Target, the chaperone NapD from Telmatospirillum: MSPKGPTSVRIGKFVEEEHRRWRDEGANLCGVLVLADPDRAQGVGAALAAMPGIEVHRIEDDGRLIVTIEDTDEEWAGQILTRLPTVEGVLATSLVYHHCE

Starting design, a nanobody (VHH) of 122 residues: QVQLVESGGGVVQAGGSLRLSCAASGSNFITLEMAWYRQAPGNVRRLVAAIIVFDGSINYEDSVRGRFTISRDNAENTVSLQMNSLKPEDTAIYYCNVIYLDFGKRTMDLSWGQGTQVTVSS

Here is the predicted structure of the unmutated complex.
């Protein structure tokens, strides 16, 4: 099953706008849906969970992973989000939630 | 926990139409994505259509594009699937799926409906 990744341009614009706010406005929390092949989803989950700022909430049999991303001391959540497609096994990412404290 | 109530399945002749509906209920949650999946006999459950709540973006399986329409009612936490020009290949159990944020548990999770049968006869 081929993933749909219609949000890459939208995520880029989100990251650009939020970068300007990060230093002054507080902590960010992003909810992200990650798609991987079902056979690789557990390995992808482990790789994501090892990244600072990421918590894996659910891994589905169909290859969907539900994760959250929070700011770290070194990066705001939007920067971390843009690196998710580079993780081996990730086919697509979708931002489904954002809150800024 | 988020509970899903599905309706609208049935038996219809090829070329006909059906409308599925799914309402999400519970306390202390917000929906993030609402979707329909289907599972034909002997196959894995596959996405049919999904809508992301915060920006309204919609994704369809290629084989249903132009024939099926997903829509959402913000006030009711309800997602619908209008299925037109139905083909025998659309025969499957259709499942509602909701990804949500649970404020009480401070987690993201998902729920599945129990499924509703759609049968399209030649």
């Amino acid at each position: 099953m081929s993933p749909k990744g219609p949000t890459s341009v939208r995520i880029g614009k989100f990251v650009e706008e939020e970068h300007r706010r990060w230093r002054d406005e507080g902590a960010n929390l992003c909810g992200v849906l990650v798609l991987a092949d079902p056979d690789r989803a557990q390995g992808v989950g482990a790789a994501l969970a090892a990244m600072p700022g990421i918590e894996v909430h659910r891994i589905e049999d169909d290859g969907r992973l539900i994760v959250t991303i929070e700011d770290t001391d070194e990066e705001w959540a939007g920067q971390i989000l843009t690196r998710l497609p580079t993780v081996e096994g990730v086919l697509a990412t979708s931002l489904v939630y954002h809150h800024c404290e | 926990q988020v509970q899903l109530v599905e309706s609208g399945g049935g038996v219809v002749q090829a070329g006909g139409s059906l409308r599925l509906s799914c309402a999400a209920s519970g306390s202390n949650f917000i929906t993030l994505e609402m979707a329909w999946y289907r599972q034909a006999p002997g196959n894995v459950r596959r996405l049919v259509a999904a809508i992301i709540v915060f920006d309204g973006s919609i994704n369809y399986e290629d084989s249903v594009r132009g024939r099926f329409t997903i829509s959402r009612d913000n006030a009711e936490n309800t997602v619908s699937l209008q299925m037109n020009s139905l083909k025998p290949e659309d025969t499957a159990i259709y499942y509602c799926n909701v990804i949500y944020l649970d404020f009480g548990k401070r987690t993201m999770d998902l729920s599945w409906g129990q499924g509703t049968q759609v049968t399209v006869s030649s």

The site lay mostly on the target's β-strands, combining nonpolar side chains (Leu33, Ile66, Val96, Tyr97) with polar and charged ones (His57, Arg58, Glu60, Arg64), plus Arg10 on a helix. The nanobody met it with all three CDR loops and framework Tyr37. Numbering is sequential along each chain. All structures and binding effects here were estimated by modeling, and none was tested experimentally.

## Asp55Gly+Leu110Glu

Where Asp55Gly+Leu110Glu was made, predicted affinity fell sharply, and the starting design was kept. The binder's Asp55 had formed a salt bridge with target Arg10, while its Leu110 had rested against target Arg58, Glu60 and Ile66. The mutant could not be placed reliably. Either losing the salt bridge or bringing a negative charge near Glu60 could have been responsible.

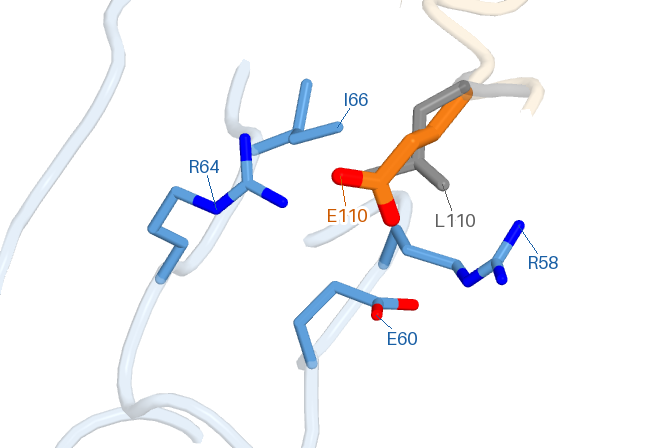
Leu110Glu overlaid on the earlier pose beside target Arg58, Glu60, Arg64 and Ile66, with the old side chain gray, the new one orange and target residues blue. These views use one predicted model apiece and draw its polar contacts as dashes; the text goes by what most predictions agree on, which may be fewer bonds.

## Ile58Thr

The predicted effect of Ile58Thr was unfavorable for binding, and it was dropped. This CDR2 residue had no consistent contact with the target, yet the mutant's position became uncertain. The contacts did not explain the loss.

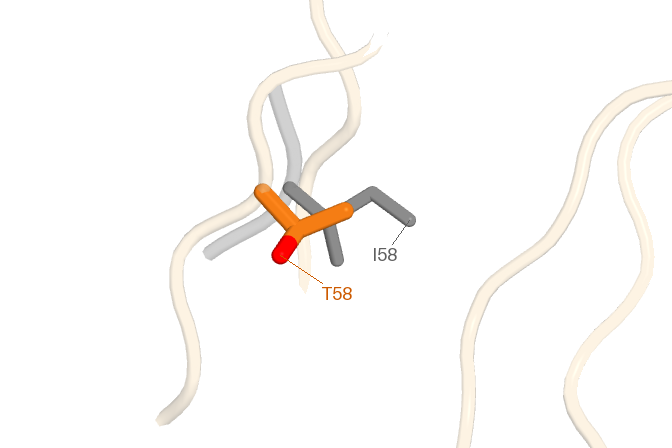
Ile58Thr, with no target residue near enough to be drawn.

## Leu101Met

As for Leu101Met, the binder was predicted to bind better, and this became the best design so far. Both side chains at this CDR3 position lay against target Tyr97, and the binder's Met108 now also packed against target His57. Flexible, unbranched methionine may have kept the nonpolar contact with the ring while letting the loop settle more closely.

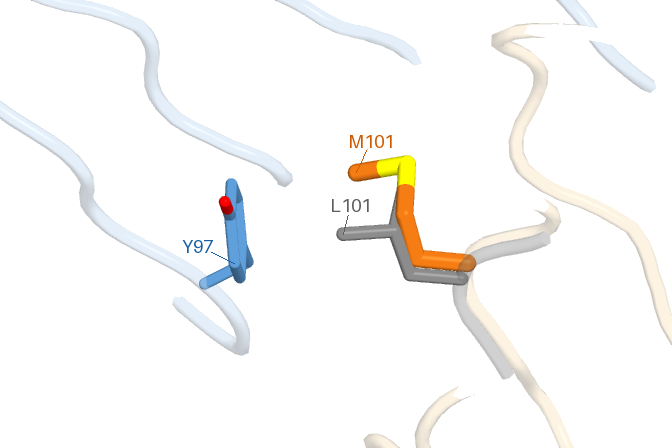
Leu101Met next to target Tyr97.

## Asn97Ile

With Asn97Ile, affinity was expected to decrease greatly, so it was not kept. The binder's Asn97, in CDR3, had hydrogen-bonded to target Arg64, and the mutant gave no dependable complex. Isoleucine's side chain cannot accept a hydrogen bond, which probably deprived the arginine of a partner.

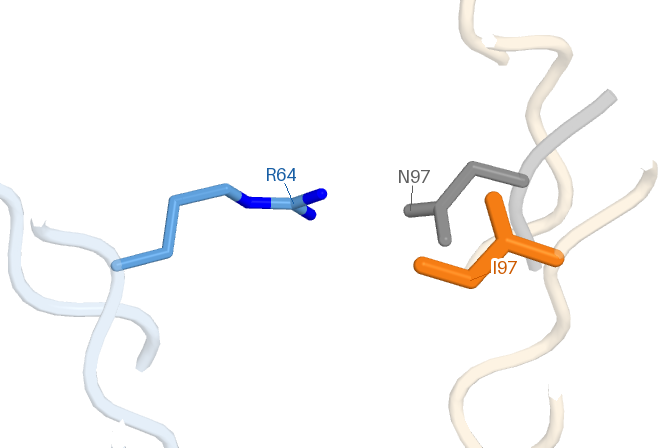
Asn97Ile next to target Arg64.

## Leu32Ile

Leu32Ile made predicted affinity drop steeply and was discarded. In CDR1, Leu32 had nestled against target Val96 and Tyr97; with isoleucine, no convincing binding arrangement emerged. The two residues are equal in size and similarly hydrophobic, so shape appeared to matter here.

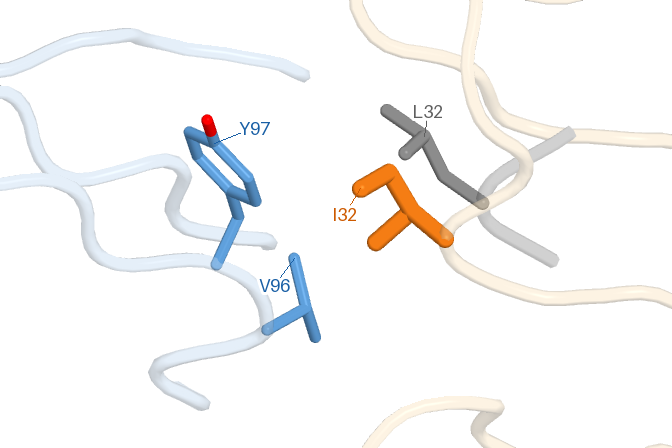
Leu32Ile beside target Val96 and Tyr97.

## Phe54Arg+Arg106Lys

Phe54Arg+Arg106Lys was computed to favor binding and was carried forward alongside Met101. In CDR2, Phe54 had leaned on target Leu95 and Val96. In a shifted pose, Arg54 retained those contacts, reached target Tyr97 and hydrogen-bonded to the Leu95 backbone. Arginine suits such a spot because its long stem can pack while its tip donates hydrogen bonds. CDR3 position 106 only grazed target His57 before and after. The new contacts were at position 54, but neither mutation was tested alone, so the gain belonged to the pair.

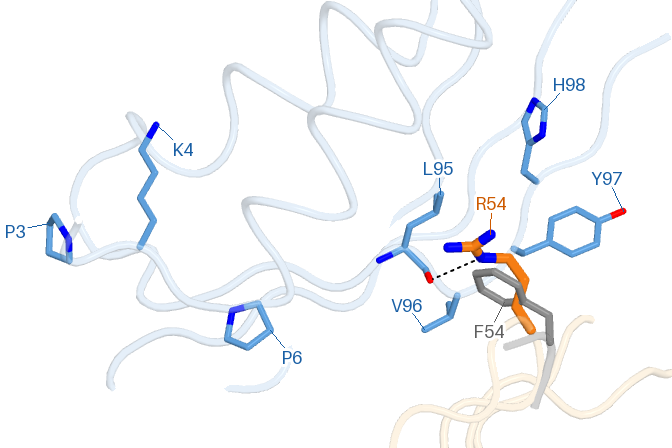
Phe54Arg with target Leu95, Val96, Tyr97 and His98, and nearby Pro3, Lys4 and Pro6.

## Arg54Glu+Leu110Phe

With Arg54Glu+Leu110Phe, the binder ended up binding far worse in the model, and both mutations were dropped. Glu54 lost the hydrogen bond to target Leu95 and merely brushed Val96, Tyr97 and His98. Phe110 kept leucine's contacts with target Arg58, Glu60 and Ile66 and added Arg64. A carboxylate cannot replace arginine as a donor, which may explain the loss, although the bulkier ring could also have contributed.

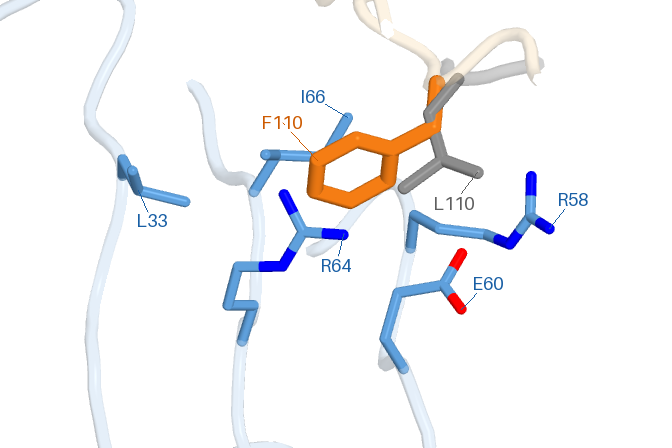
Leu110Phe among target Leu33, Arg58, Glu60, Arg64 and Ile66.

## Asp102Tyr

Asp102Tyr was expected to decrease affinity severely and was set aside. Asp102, in CDR3, had no regular partner on the target, but the mutant could not be docked with confidence. Lost contacts offered no explanation; the large ring may have crowded the interface or altered the loop.

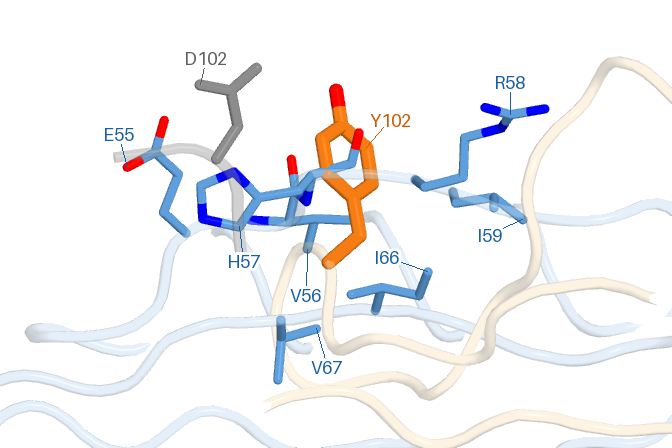
Asp102Tyr overlaid on the earlier pose, near target Glu55 to Ile59, Ile66 and Val67.

## Leu32Ile+Lys106Asn

Where Leu32Ile+Lys106Asn was introduced, modeled affinity plunged, and the best design so far stood. Ile32 still met target Val96 and Tyr97, and Asn106, like lysine, hardly reached target His57. However, the binder moved: its Ile52 left target Val96, and its Arg54 lost both packing and hydrogen bonding with target Leu95. Since Leu32Ile had already been costly alone, it was the likelier cause.

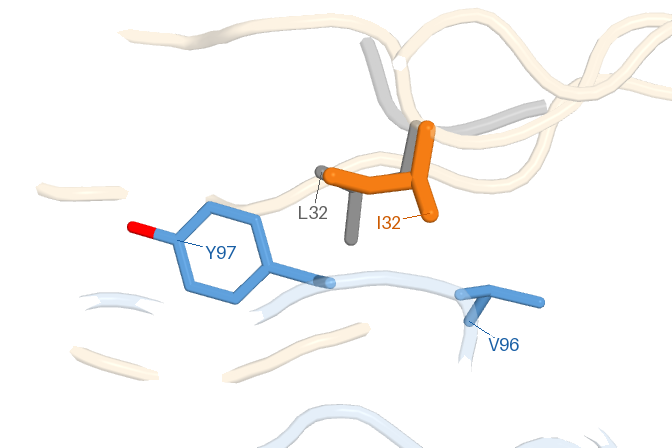
Leu32Ile in the double mutant, with target Val96 and Tyr97.

## Leu32Val+Asn97Ser

Leu32Val+Asn97Ser had an unfavorable predicted effect and was not retained. Val32 stayed against target Val96 and Tyr97, but the shorter Ser97 did not maintain the hydrogen bond to target Arg64. The pose changed, costing binder Ile30 its packing with target Tyr97, binder Tyr37 its packing with Arg64, and binder Arg54 its hydrogen bond to Leu95. A new salt bridge from binder Lys106 to target Glu70 did not compensate. The contacts left unclear why this pair cost less than Leu32Ile or Asn97Ile alone.

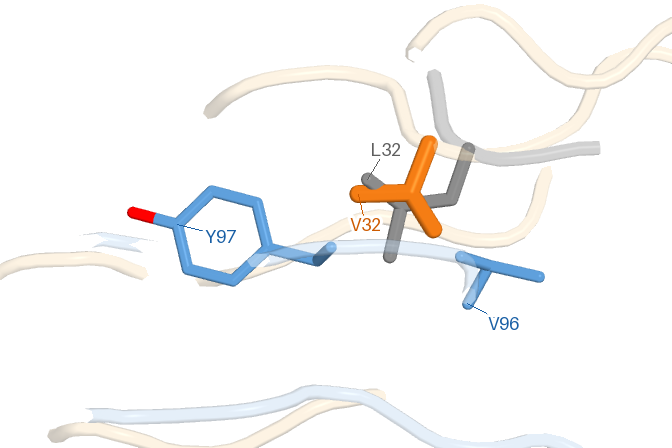
Leu32Val beside target Val96 and Tyr97.

## Phe103Arg

As for Phe103Arg, the binder was predicted to bind about as well as before, and Phe103 stayed. The CDR3 ring had only skimmed target Tyr97, and arginine found no lasting contact. Tolerance of such different chemistry suggested a peripheral position.

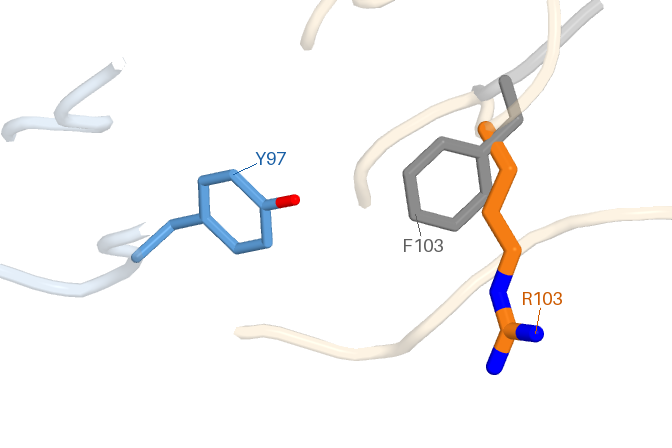
Phe103Arg near target Tyr97.

## Leu32Phe+Arg54Asn

With Leu32Phe+Arg54Asn, a large decrease in affinity was expected, and the pair was rejected. Binder Leu32 and Arg54 had together covered target Leu95, Val96 and Tyr97, whereas the mutant had no well-defined placement. Phenylalanine may have fitted poorly, or asparagine may have been too short to reach the Leu95 backbone; the effects could not be separated.

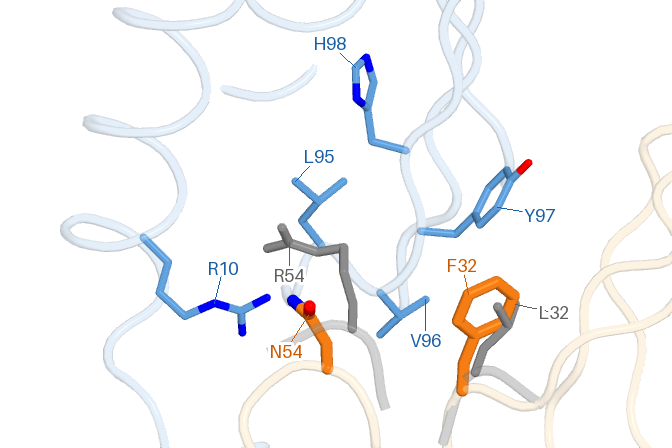
Leu32Phe+Arg54Asn with target Arg10, Leu95, Val96, Tyr97 and His98.

## Thr107Pro

Thr107Pro sent predicted affinity far down and was not kept. Thr107, in CDR3, had lain against target His57, and the mutant's binding mode was unresolved. Proline restricts the backbone and lacks an amide hydrogen, so it may have disrupted the stretch where neighboring binder Met108 made a backbone hydrogen bond with His57.

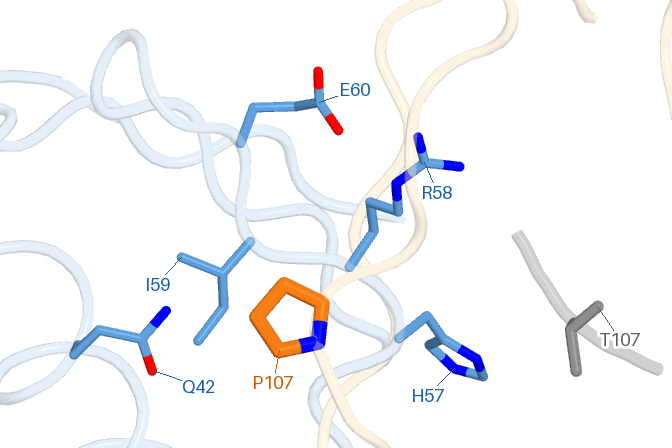
Thr107Pro overlaid on the earlier pose, near target Gln42 and His57 to Glu60.

## Ile30Pro

Ile30Pro was computed to be unfavorable for binding, so isoleucine remained. Ile30, in CDR1, had packed against target Tyr97, while proline made no persistent contact. The binder shifted, and its Met108 lost its packing with target His57. Removing a nonpolar contact and constraining the loop could both have played a part.

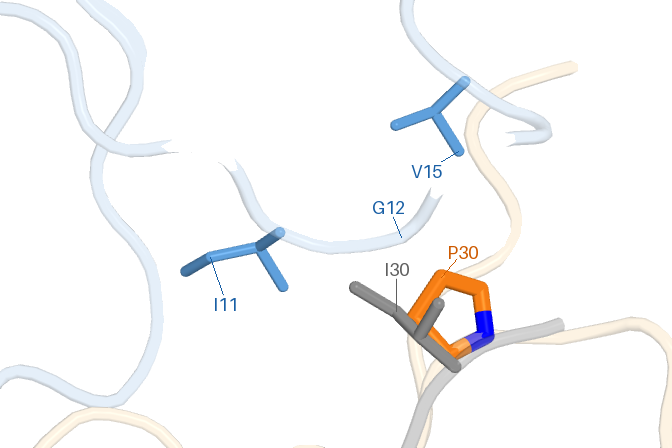
Ile30Pro near target Ile11, Gly12 and Val15, with the old binder overlaid on the new pose.

## Met108Thr

With Met108Thr, the binder ended up much weaker by prediction, and the mutation was dropped. Met108, in CDR3, had spanned target Gly31, His57, Ile66 and Thr68; no trustworthy pose was found with threonine. Glycine leaves room on a strand's surface, which long methionine could presumably fill and short, polar threonine could not.

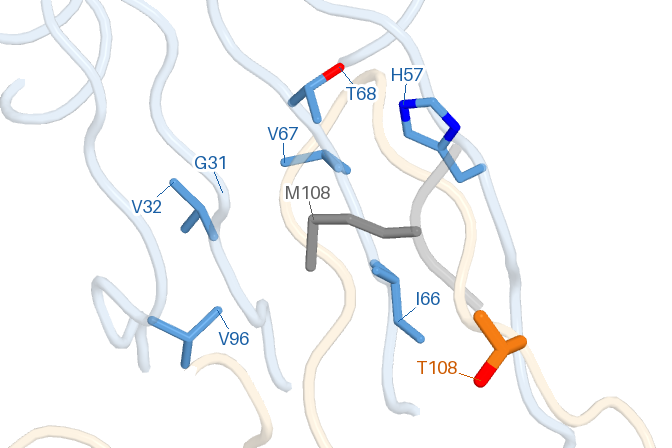
Met108Thr overlaid on the earlier pose, with target Gly31, Val32, His57, Ile66, Val67, Thr68 and Val96.

## Ile99Thr

Ile99Thr was expected to decrease affinity markedly and was discarded. Ile99, in CDR3, had sat against target Leu33 and Ile66, but threonine made only glancing contact with these and Arg64. The pose moved, bringing the binder's Glu33 against target Leu33. A smaller, hydroxyl-bearing side chain probably covered this hydrophobic patch poorly.

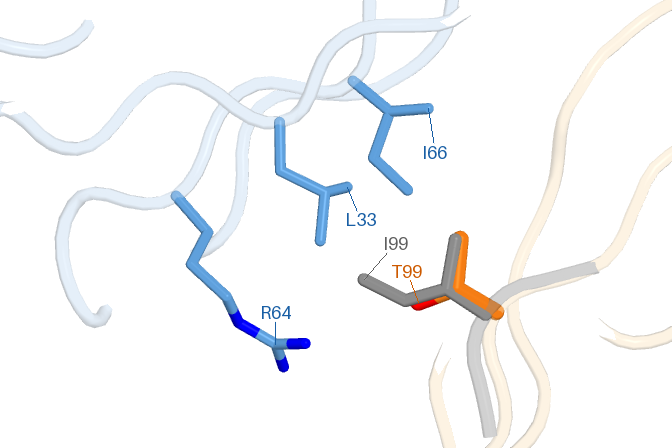
Ile99Thr with target Leu33, Arg64 and Ile66.

## Leu32His

Where Leu32His was made, predicted affinity fell heavily, and leucine was kept. Its packing with target Val96 and Tyr97 gave way to a complex that could not be modeled reliably. A flat, polar ring seemed a poor substitute, consistent with a need for leucine's particular shape.

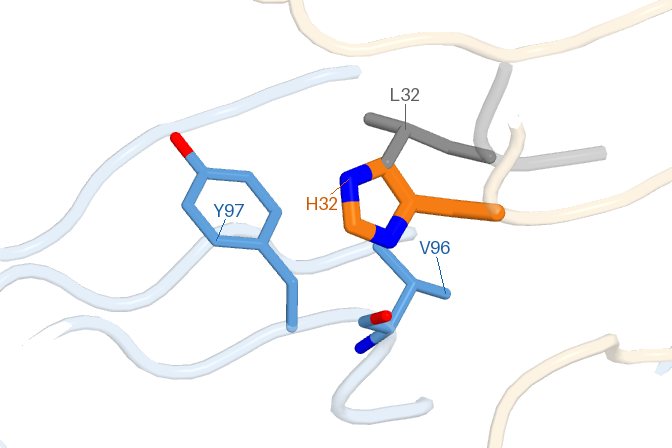
Leu32His beside target Val96 and Tyr97.

## Glu33Phe

The predicted effect of Glu33Phe was favorable, and the mutant became the best design so far. The binder's Glu33, in CDR1, had scarcely reached target Leu33 and Arg64, whereas phenylalanine packed against that leucine. Glutamate had formed no salt bridge with Arg64, so exchanging its charge for a hydrophobic group probably suited the neighboring nonpolar patch.

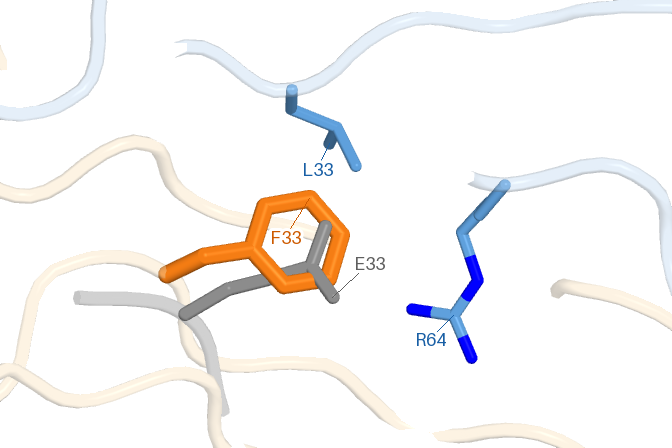
Glu33Phe with target Leu33 and Arg64.

## Phe33Leu

As for Phe33Leu, predicted binding was about the same, and phenylalanine was retained. The binder's new leucine only lightly touched target Leu33 and Val96, and framework Trp112 lost a hydrogen bond to target Glu60. That these changes made little difference suggested that nonpolar character mattered more here than the ring itself.

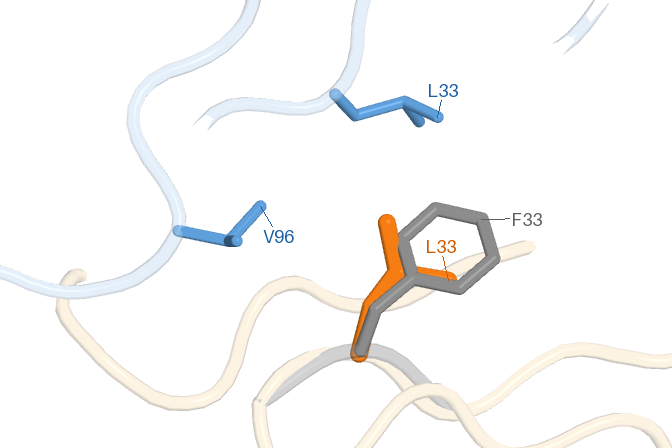
Phe33Leu with target Leu33 and Val96, the old binder overlaid on the new pose.

## Final design

The best design overall carried Glu33Phe+Phe54Arg+Leu101Met+Arg106Lys. It had a confidently modeled interface and was predicted to bind far better than the starting design.

Final sequence: QVQLVESGGGVVQAGGSLRLSCAASGSNFITLFMAWYRQAPGNVRRLVAAIIVRDGSINYEDSVRGRFTISRDNAENTVSLQMNSLKPEDTAIYYCNVIYMDFGKKTMDLSWGQGTQVTVSS

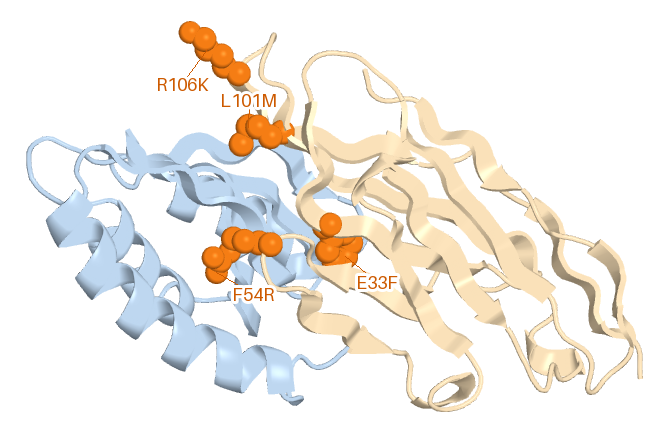
The final complex, with the target pale blue, the binder pale orange and side chains that differ from the start as orange spheres.

## What the target wants

The predictions favored hydrophobic coverage of the target's strands. Around target Val96 and Tyr97, that meant binder Ile30, Ile52, Met101 and especially Leu32, for which every mutant carrying a replacement fared worse. Target Leu33 and Ile66 were best served by binder Ile99 and a nonpolar residue at 33, either phenylalanine or leucine. Long Met108 suited the space by target Gly31, with Leu110 alongside Ile66.

The favored designs also held polar partners in place: binder Asn97 and Tyr37 for target Arg64, Asp55 for Arg10, Asp109 for Arg58, Arg54 for the Leu95 backbone, and the Met108 backbone for His57. Support for Arg54, Asp55 and Leu110 came only from double mutants, and Tyr37, Ile52 and Asp109 were never varied.

The predictions argued against threonine at binder positions 99 and 108, proline at 30 and 107, and giving up the hydrogen bond at 97. Position 103 tolerated arginine, but lack of contact did not guarantee freedom: both Ile58Thr and Asp102Tyr weakened predicted binding.